Side-chain preferences of a minibinder against a Bacteroidota ATP-binding protein

A phenylalanine on a loop, flanked by acidic residues, was the most distinctive feature of an otherwise largely helical site on the target, an ATP-binding protein from Bacteroidota. All structures and binding changes described here were computed predictions rather than experimental observations.

Target sequence: MSFSLDTWYDNLSKSDVLFTYKGAITSELITDSLEIIENKLQESNFNPKHTKKLYNVLVESLQNLYHHSDLYKFNGTPSKYVVFTILKQGDSFKVITGNFIKKDKIHFIKDRIEQLNSLSNEEIKALYKMVLNNDEFSEKGGGGLGMIDIVKRTDSKLEYCFEKFAEDIYFYIFGFNV

Starting sequence of the 77-residue minibinder: MISWTKLLRSLKLAADKLIELLKKAEKKGNDEMAKEIKKYIKLVLNAYSNDDDEYTDEEMQEIIEAAREVIKYVEKQ

In silico complex, binder last:
């Protein structure tokens, strides 16, 4: 059985969607998306402290997508092709992202997520401080301090899936609750 | 009015730029420049994290402007 990006995205869009995007990510797209999401949340009666937390992790998530998505020639044009979706789940949100990665990045991403999922909230806070104090501000391949920041803010376990798309190309699906 | 998302993104972009400049300074062996850049990275990241709402929006904006001045100075060197 092979992975179909369009089928996966269509099924995801059947949920209670606050915001969804499939396509090239640019700095301008990030700006426009944040404005749209902010306006939708201001028009709603969501808890302001909760929406502030969502904004924080959205900035982190979108910026990481932009930095760490590989250029992929999907339908003839090289682009940083991504999926970015926010679902409403009662009083909470689920953030789901997708992007293409090379096979050799999978091990590093999986190991990092599993490490963070094994840690308590107190251990996550200590890890964040340690990384910052050791001047380890970024990690090659993405998701270093940024993943720690997401877990620190949300207390969410990180969900992931790697779907083979081509010989050395996988579609990396990443998710967490806010 | 500066939206919360624009404020946060400005902090994140400043941090990312400072981290880029830190790598360049370290590669050149400029230890005094690297030390100064690290100080501002920590300042920006602490504001970005904003644990326990320690920073006001005005304080965050001041930190953004200070970081931008350091970036401008370092890029001229």
């Amino acid at each position: 059985m092979s992975f179909s990006l369009d089928t996966w995205y269509d099924n995801l869009s059947k949920s209670d969607v606050l915001f969804t995007y499939k396509g090239a990510i640019t700095s301008e797209l990030i700006t426009d998306s944040l404005e749209i999401i902010e306006n939708k949340l201001q028009e709603s009666n969501f808890n302001p402290k909760h929406t502030k937390k969502l904004y924080n992790v959205l900035v982190e998530s979108l910026q990481n997508l932009y930095h760490h998505s590989d250029l992929y020639k999907f339908n003839g044009t090289p682009s940083k092709y991504v999926v970015f979706t926010i679902l409403k789940q009662g009083d909470s949100f689920k953030v789901i992202t997708g992007n293409f990665i090379k096979k050799d990045k999978i091990h590093f991403i999986k190991d990092r997520i599993e490490q963070l999922n094994s840690l308590s909230n107190e251990e996550i806070k200590a890890l964040y401080k340690m990384v910052l104090n050791n001047d380890e501000f970024s990690e090659k391949g993405g998701g270093g301090l940024g993943m720690i920041d997401i877990v620190k803010r949300t207390d969410s376990k990180l969900e992931y899936c790697f779907e083979k798309f081509a010989e050395d190309i996988y579609f990396y699906i990443f998710g967490f609750n806010v | 009015m500066i939206s919360w998302t624009k404020l946060l993104r400005s902090l994140k972009l400043a941090a990312d730029k400072l981290i880029e400049l830190l790598k360049k300074a370290e590669k050149k062996g400029n230890d005094e420049m690297a030390k100064e850049i690290k100080k501002y990275i920590k300042l920006v990241l602490n504001a970005y994290s904003n644990d326990d709402d320690e920073y006001t929006d005005e304080e965050m904006q001041e930190i953004i402007e200070a970081a931008r001045e350091v970036i401008k100075y370092v890029e001229k060197q």

Each design was made from, and compared with, the best one so far, called the reference.

The first design combined S3Y, K12L, K38Y and K42S. Binder Ser3 had hydrogen-bonded to target Glu38, Lys12 had paired with target Glu60, and Lys38 and Lys42 with target Asp135. With these replacements, predicted affinity fell sharply, and no reliable pose emerged. Removing the salt bridges was a plausible cause, although no single replacement could be blamed.

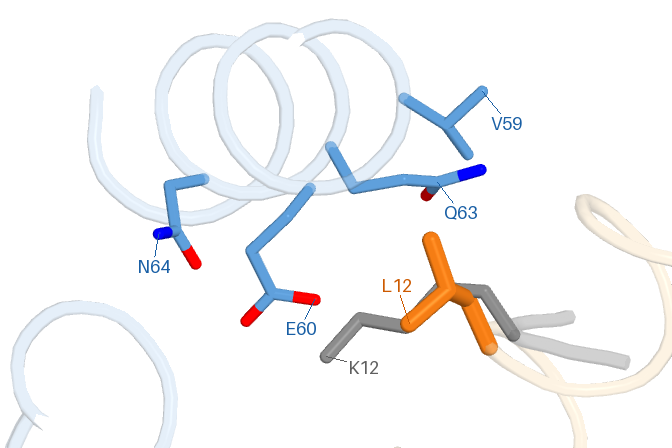
K12L beside target Val59, Glu60 and Gln63, with the old side chain in gray, the new one in orange and target residues in blue. Only one of the repeated predictions is pictured each time, with dashes for its possible hydrogen bonds; the text goes by what most predictions agree on, which may be fewer bonds.

Next, L13Y was examined, at a leucine that only grazed target Gln63. Predicted binding was essentially unaffected, and the reference stood. The tyrosine found no lasting partner, suggesting that this position contributed little.

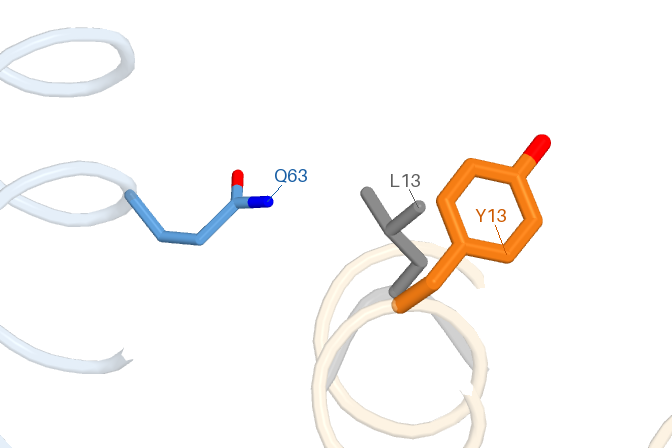
L13Y beside target Gln63.

Binder Tyr48, on the second helix, had hydrogen-bonded to target Glu60 and, through its backbone, to target Arg153. For Y48E, predicted binding was lower. The backbone bond survived, but the new carboxylate lay near target Glu60 and Asp149, which probably repelled it.

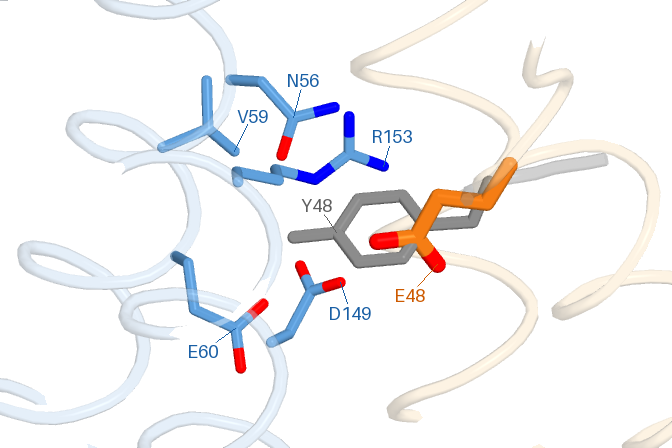
Y48E among target Glu60, Asp149 and Arg153.

The next replacement, K12I, altered the first-helix lysine that paired with target Glu60 and rested against Gln63. The binder's modelled hold became looser. Isoleucine touched target Val59 and Gln63, but this packing apparently could not make up for the salt bridge.

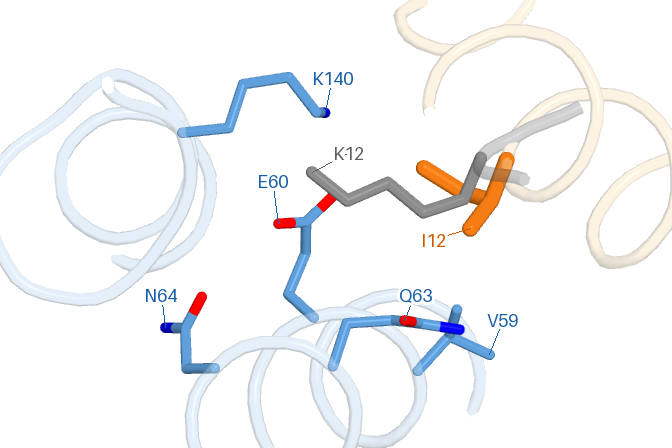
K12I beside target Val59, Glu60 and Gln63.

Y48F removed the hydroxyl from the binder tyrosine that bonded to target Glu60. The predicted interaction benefited, and this design became the reference. Phenylalanine lay against target Asn56 and Val59 and made a backbone hydrogen bond to Asn56. A nonpolar ring seemed to gain more from that surface than the tyrosine had gained from its polar contact.

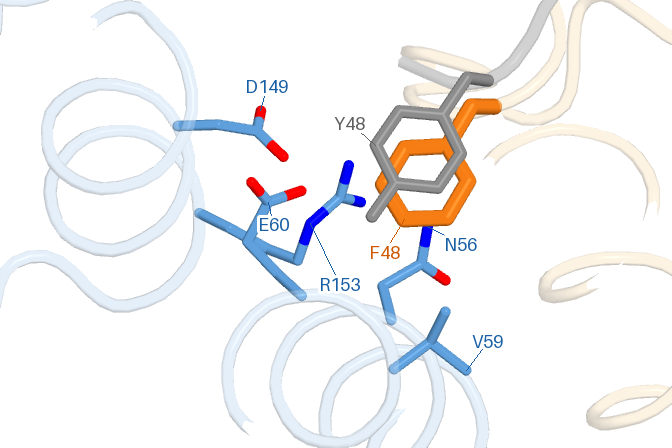
Y48F among target Asn56, Val59 and Glu60.

The binder was then modified through R9N, at an arginine that hydrogen-bonded to target Ser27, Thr31 and Gln63 and lay across Ile30 and Leu34. Predicted affinity held steady, and the replacement was not kept. Asparagine retained only the contacts with target Leu34 and Gln63, so the arginine's longer reach appeared dispensable.

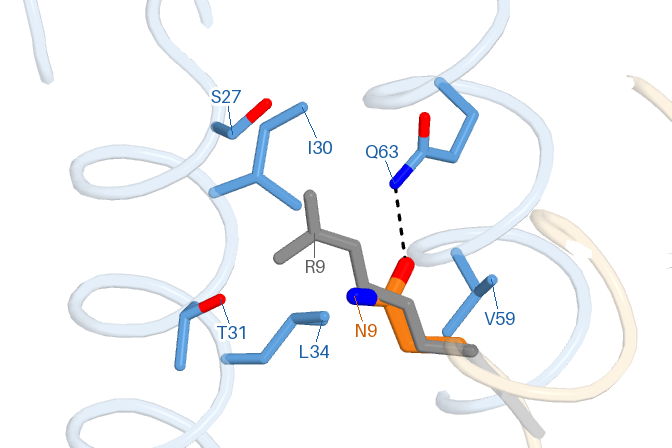
R9N near target Ser27, Thr31, Leu34 and Gln63.

I19F, K38F, F48M and D51R were examined together. Binder Ile19 had touched target Phe137, Lys38 target Asp135 and Phe137, and Phe48 target Asn56 and Val59, while Asp51 had paired with target Lys52's more distant counterpart in the sequence, Lys152. Predicted binding was greatly diminished, and the binder could not be placed with confidence. Lost salt bridges and an arginine facing a lysine may have contributed, but the effects were inseparable.

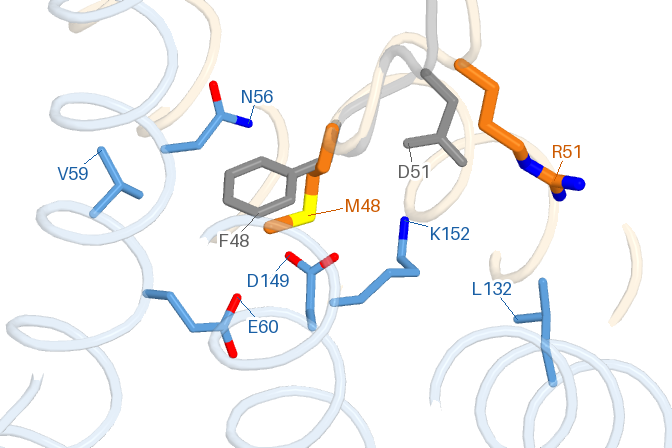
D51R and F48M laid onto the reference pose, near target Asn56, Val59 and Lys152.

K38L changed only the second-helix lysine that formed a salt bridge with target Asp135 and leaned on Phe137. For this design, predicted binding was far lower. No dependable pose was available to explain it, although a purely nonpolar side chain may have been ill suited to the neighbouring aspartate.

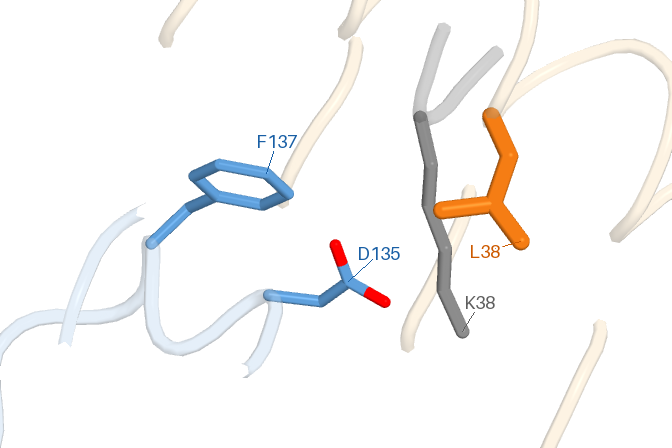
K38L laid onto the reference pose, beside target Asp135 and Phe137.

Another replacement, L8P, fell in the first helix, where the leucine rested on target Tyr55 and Asn56. Its computed effect was a looser hold. Proline touched only Asn56, and nearby binder residues lost contacts with target Ser27, Leu34 and Glu38. Lost packing on Tyr55 was a likely cause, perhaps compounded by proline's tendency to distort helices.

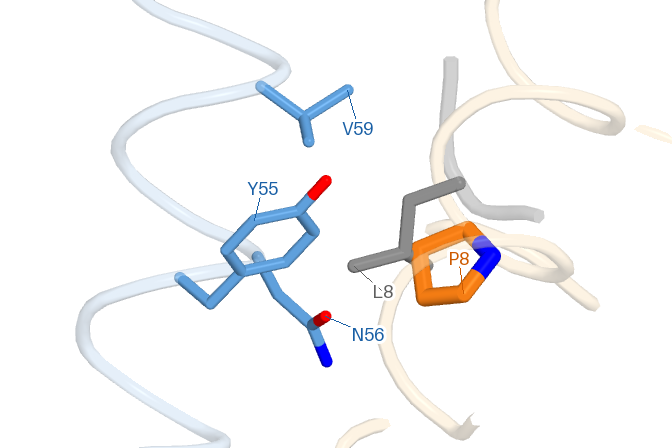
L8P beside target Tyr55, Asn56 and Val59.

K42G removed a second-helix side chain that lay against target Leu132 and Phe137 and paired with Asp135. The predicted interaction suffered. Glycine made no persistent contact, and binder Lys38 also lost touch with target Phe137. The cost could have come from lost packing, lost charge or a more flexible helix.

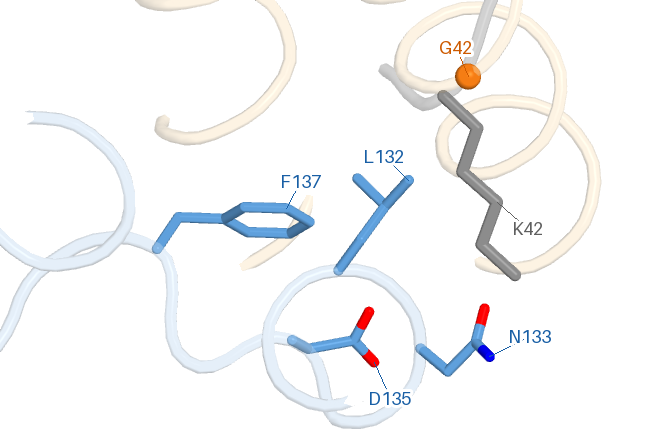
K42G near target Leu132, Asp135 and Phe137.

The same lysine, with its packing and salt bridge, was next replaced through K42H. Predicted affinity stayed about level, leaving the reference in place. Histidine lacked the salt bridge but still covered target Leu132 and Phe137. Set beside the glycine result, this suggested that packing mattered more than charge here.

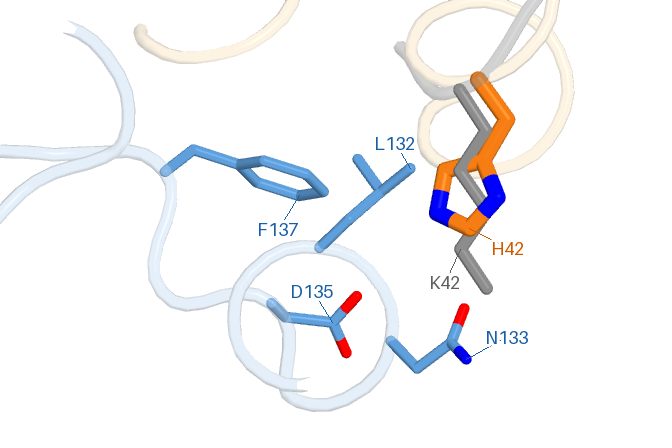
K42H near target Leu132, Asp135 and Phe137.

L8H was examined at the binder leucine adjoining target Tyr55 and Asn56. Predicted binding was diminished by it. Like proline, histidine kept Asn56 but lost Tyr55, and binder Ser3 and Trp4 gave up their bonds to target Glu38. Both results at this position pointed to a need for nonpolar packing against the target's tyrosine.

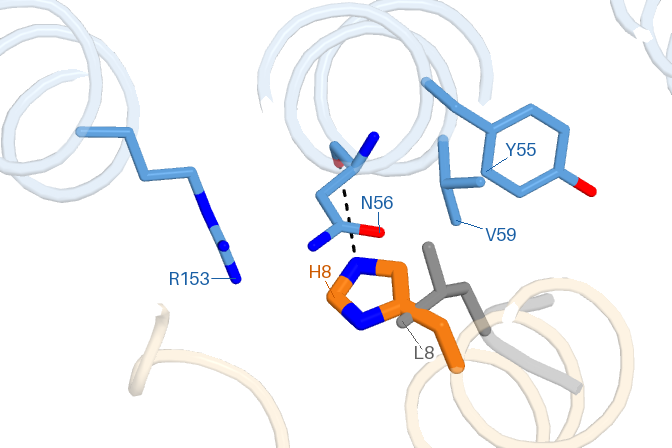
L8H beside target Tyr55, Asn56 and Val59.

Binder Trp4, at the start of the first helix, lay against target Lys52 and Tyr55 and bonded to Glu38 through its backbone. For W4Y, predicted binding was higher, and the replacement joined Y48F in the reference. Tyrosine made the same contacts, so these did not explain the gain.

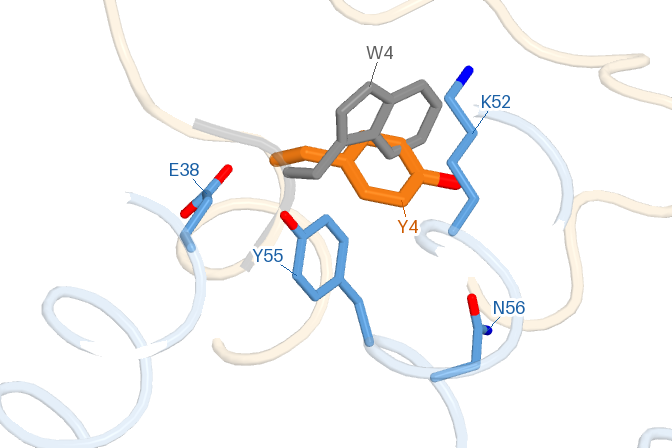
W4Y among target Glu38, Lys52 and Tyr55.

The following design combined R9F, I41Y, F48T and D53I. Binder Arg9 had bonded to target Ser27, Thr31 and Gln63, Ile41 had touched target Phe137, Phe48 had met target Asn56 and Val59, and Asp53 had paired with target Lys52. The modelled hold was far looser. Binder Phe9 rested on target Ser27, Ile30 and Leu34, and Tyr41 stayed on target Phe137, but Thr48 made only a backbone bond to target Arg153 and Ile53 had no stable partner. Losing the ring at position 48 and the salt bridge may both have mattered, although neither was isolated.

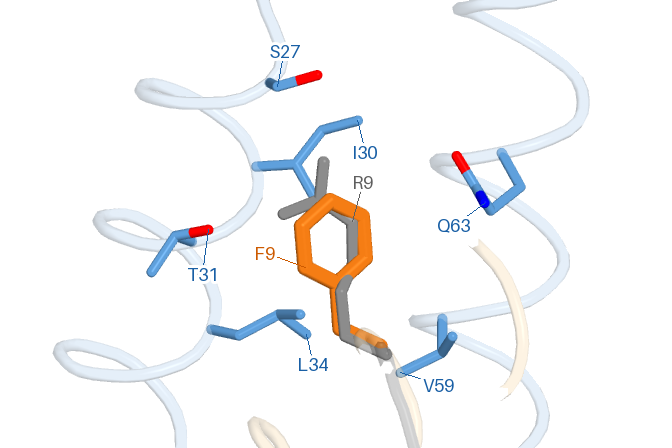
R9F near target Ser27, Ile30 and Leu34.

S49W enlarged a second-helix serine that bonded to target Arg153 through both side chain and backbone. The computed interaction suffered. Tryptophan kept the backbone bond, touched target Tyr128, Asp149 and Arg153, and hydrogen-bonded to Asp149. These added contacts did not account for the decline; possibly the ring was too bulky for this charged patch.

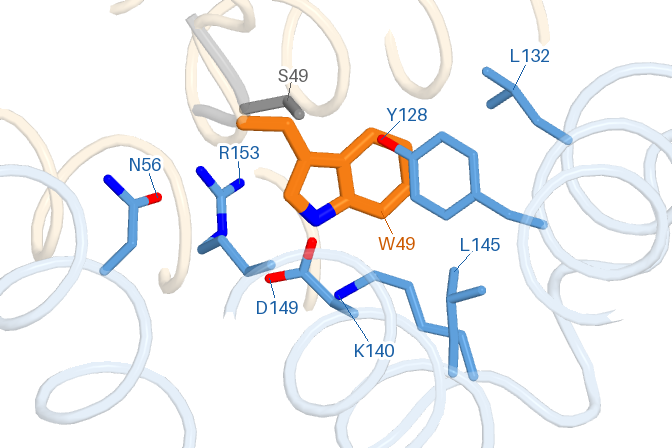
S49W among target Tyr128, Asp149 and Arg153.

The binder was next modified through T5A, D16E, K23D and K39E. Its Thr5 had touched target Leu34, Glu38 and Tyr55, with a hydrogen bond to Glu38, and its Asp16 had bonded to target His67. Binder Lys23 had merely brushed target Ser138, and Lys39 had no regular partner. Predicted affinity rose, and all four replacements entered the reference. Binder Ala5 stayed against target Tyr55 and bonded to Glu38 through its backbone, while binder Glu16 bonded to target Gln63 and His67 and lay against the histidine. Neither Asp23 nor Glu39 engaged the target consistently. Glutamate's longer reach offered one explanation, but the gain could be assigned only to the group.

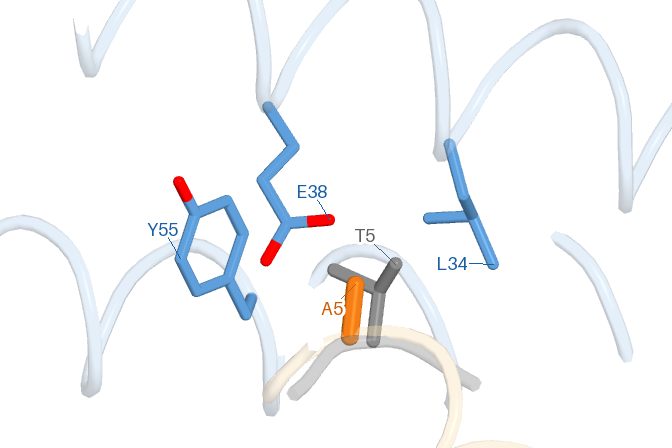
T5A beside target Leu34, Glu38 and Tyr55.

K38H was examined at the binder lysine that paired with target Asp135. Predicted binding was largely unaffected, and the reference was retained. Histidine hydrogen-bonded to the backbone of target Leu132 and touched Asn133, Asp135 and Phe137, although binder Lys42 lost its contacts with the latter two. The contrast with leucine suggested that position 38 needed a polar group, but not necessarily a salt bridge.

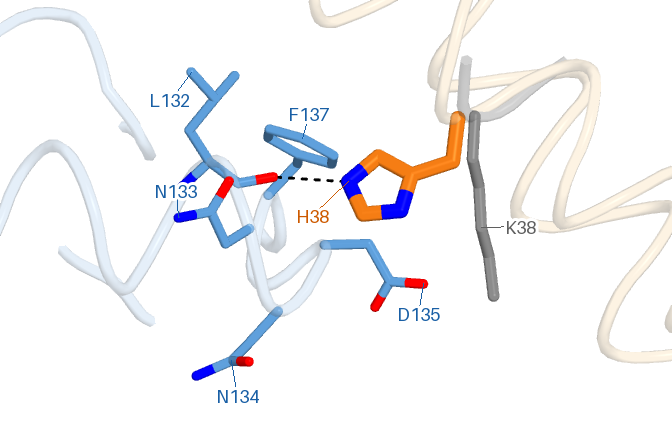
K38H among target Leu132, Asn133, Asp135 and Phe137.

The best design overall carried W4Y, T5A, D16E, K23D, K39E and Y48F. It was predicted to bind far better than the starting design, and its interface was modelled with confidence.

Final sequence: MISYAKLLRSLKLAAEKLIELLDKAEKKGNDEMAKEIKEYIKLVLNAFSNDDDEYTDEEMQEIIEAAREVIKYVEKQ

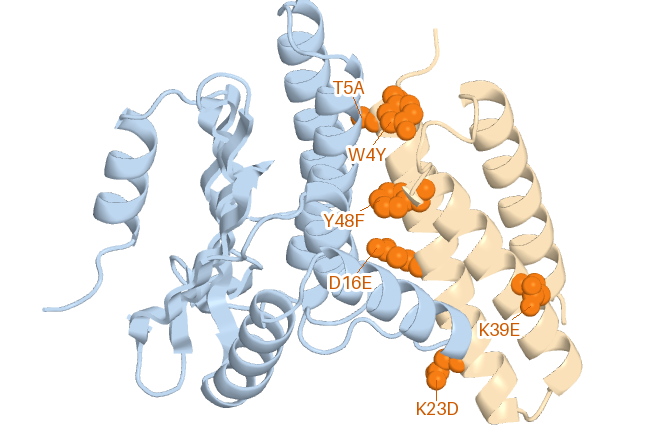
The final complex, with the target in pale blue, the binder in pale orange and side chains that differ from the start as orange spheres.

Along the binder's first helix, the predictions favored tyrosine at position 4 and leucine at 8, both against target Tyr55, and lysine at 12 opposite target Glu60. Alanine at 5 and glutamate at 16 were favored only as part of a group with the acidic replacements at 23 and 39. Position 9 tolerated asparagine, and position 13 tyrosine.

On the second helix, they favored phenylalanine at 48 against target Asn56 and Val59, a hydrogen-bonding lysine or histidine at 38 near target Asp135, and a side chain at 42 large enough to reach target Leu132 and Phe137. Binder Ile19, Leu22, Ile41 and Leu45 surrounded that target phenylalanine, and binder Asp51 and Asp53 paired with target Lys152 and Lys52, although none of these was varied alone. The predictions disfavored an acid at 48, isoleucine at 12, leucine at 38, proline or histidine at 8, glycine at 42 and tryptophan at 49.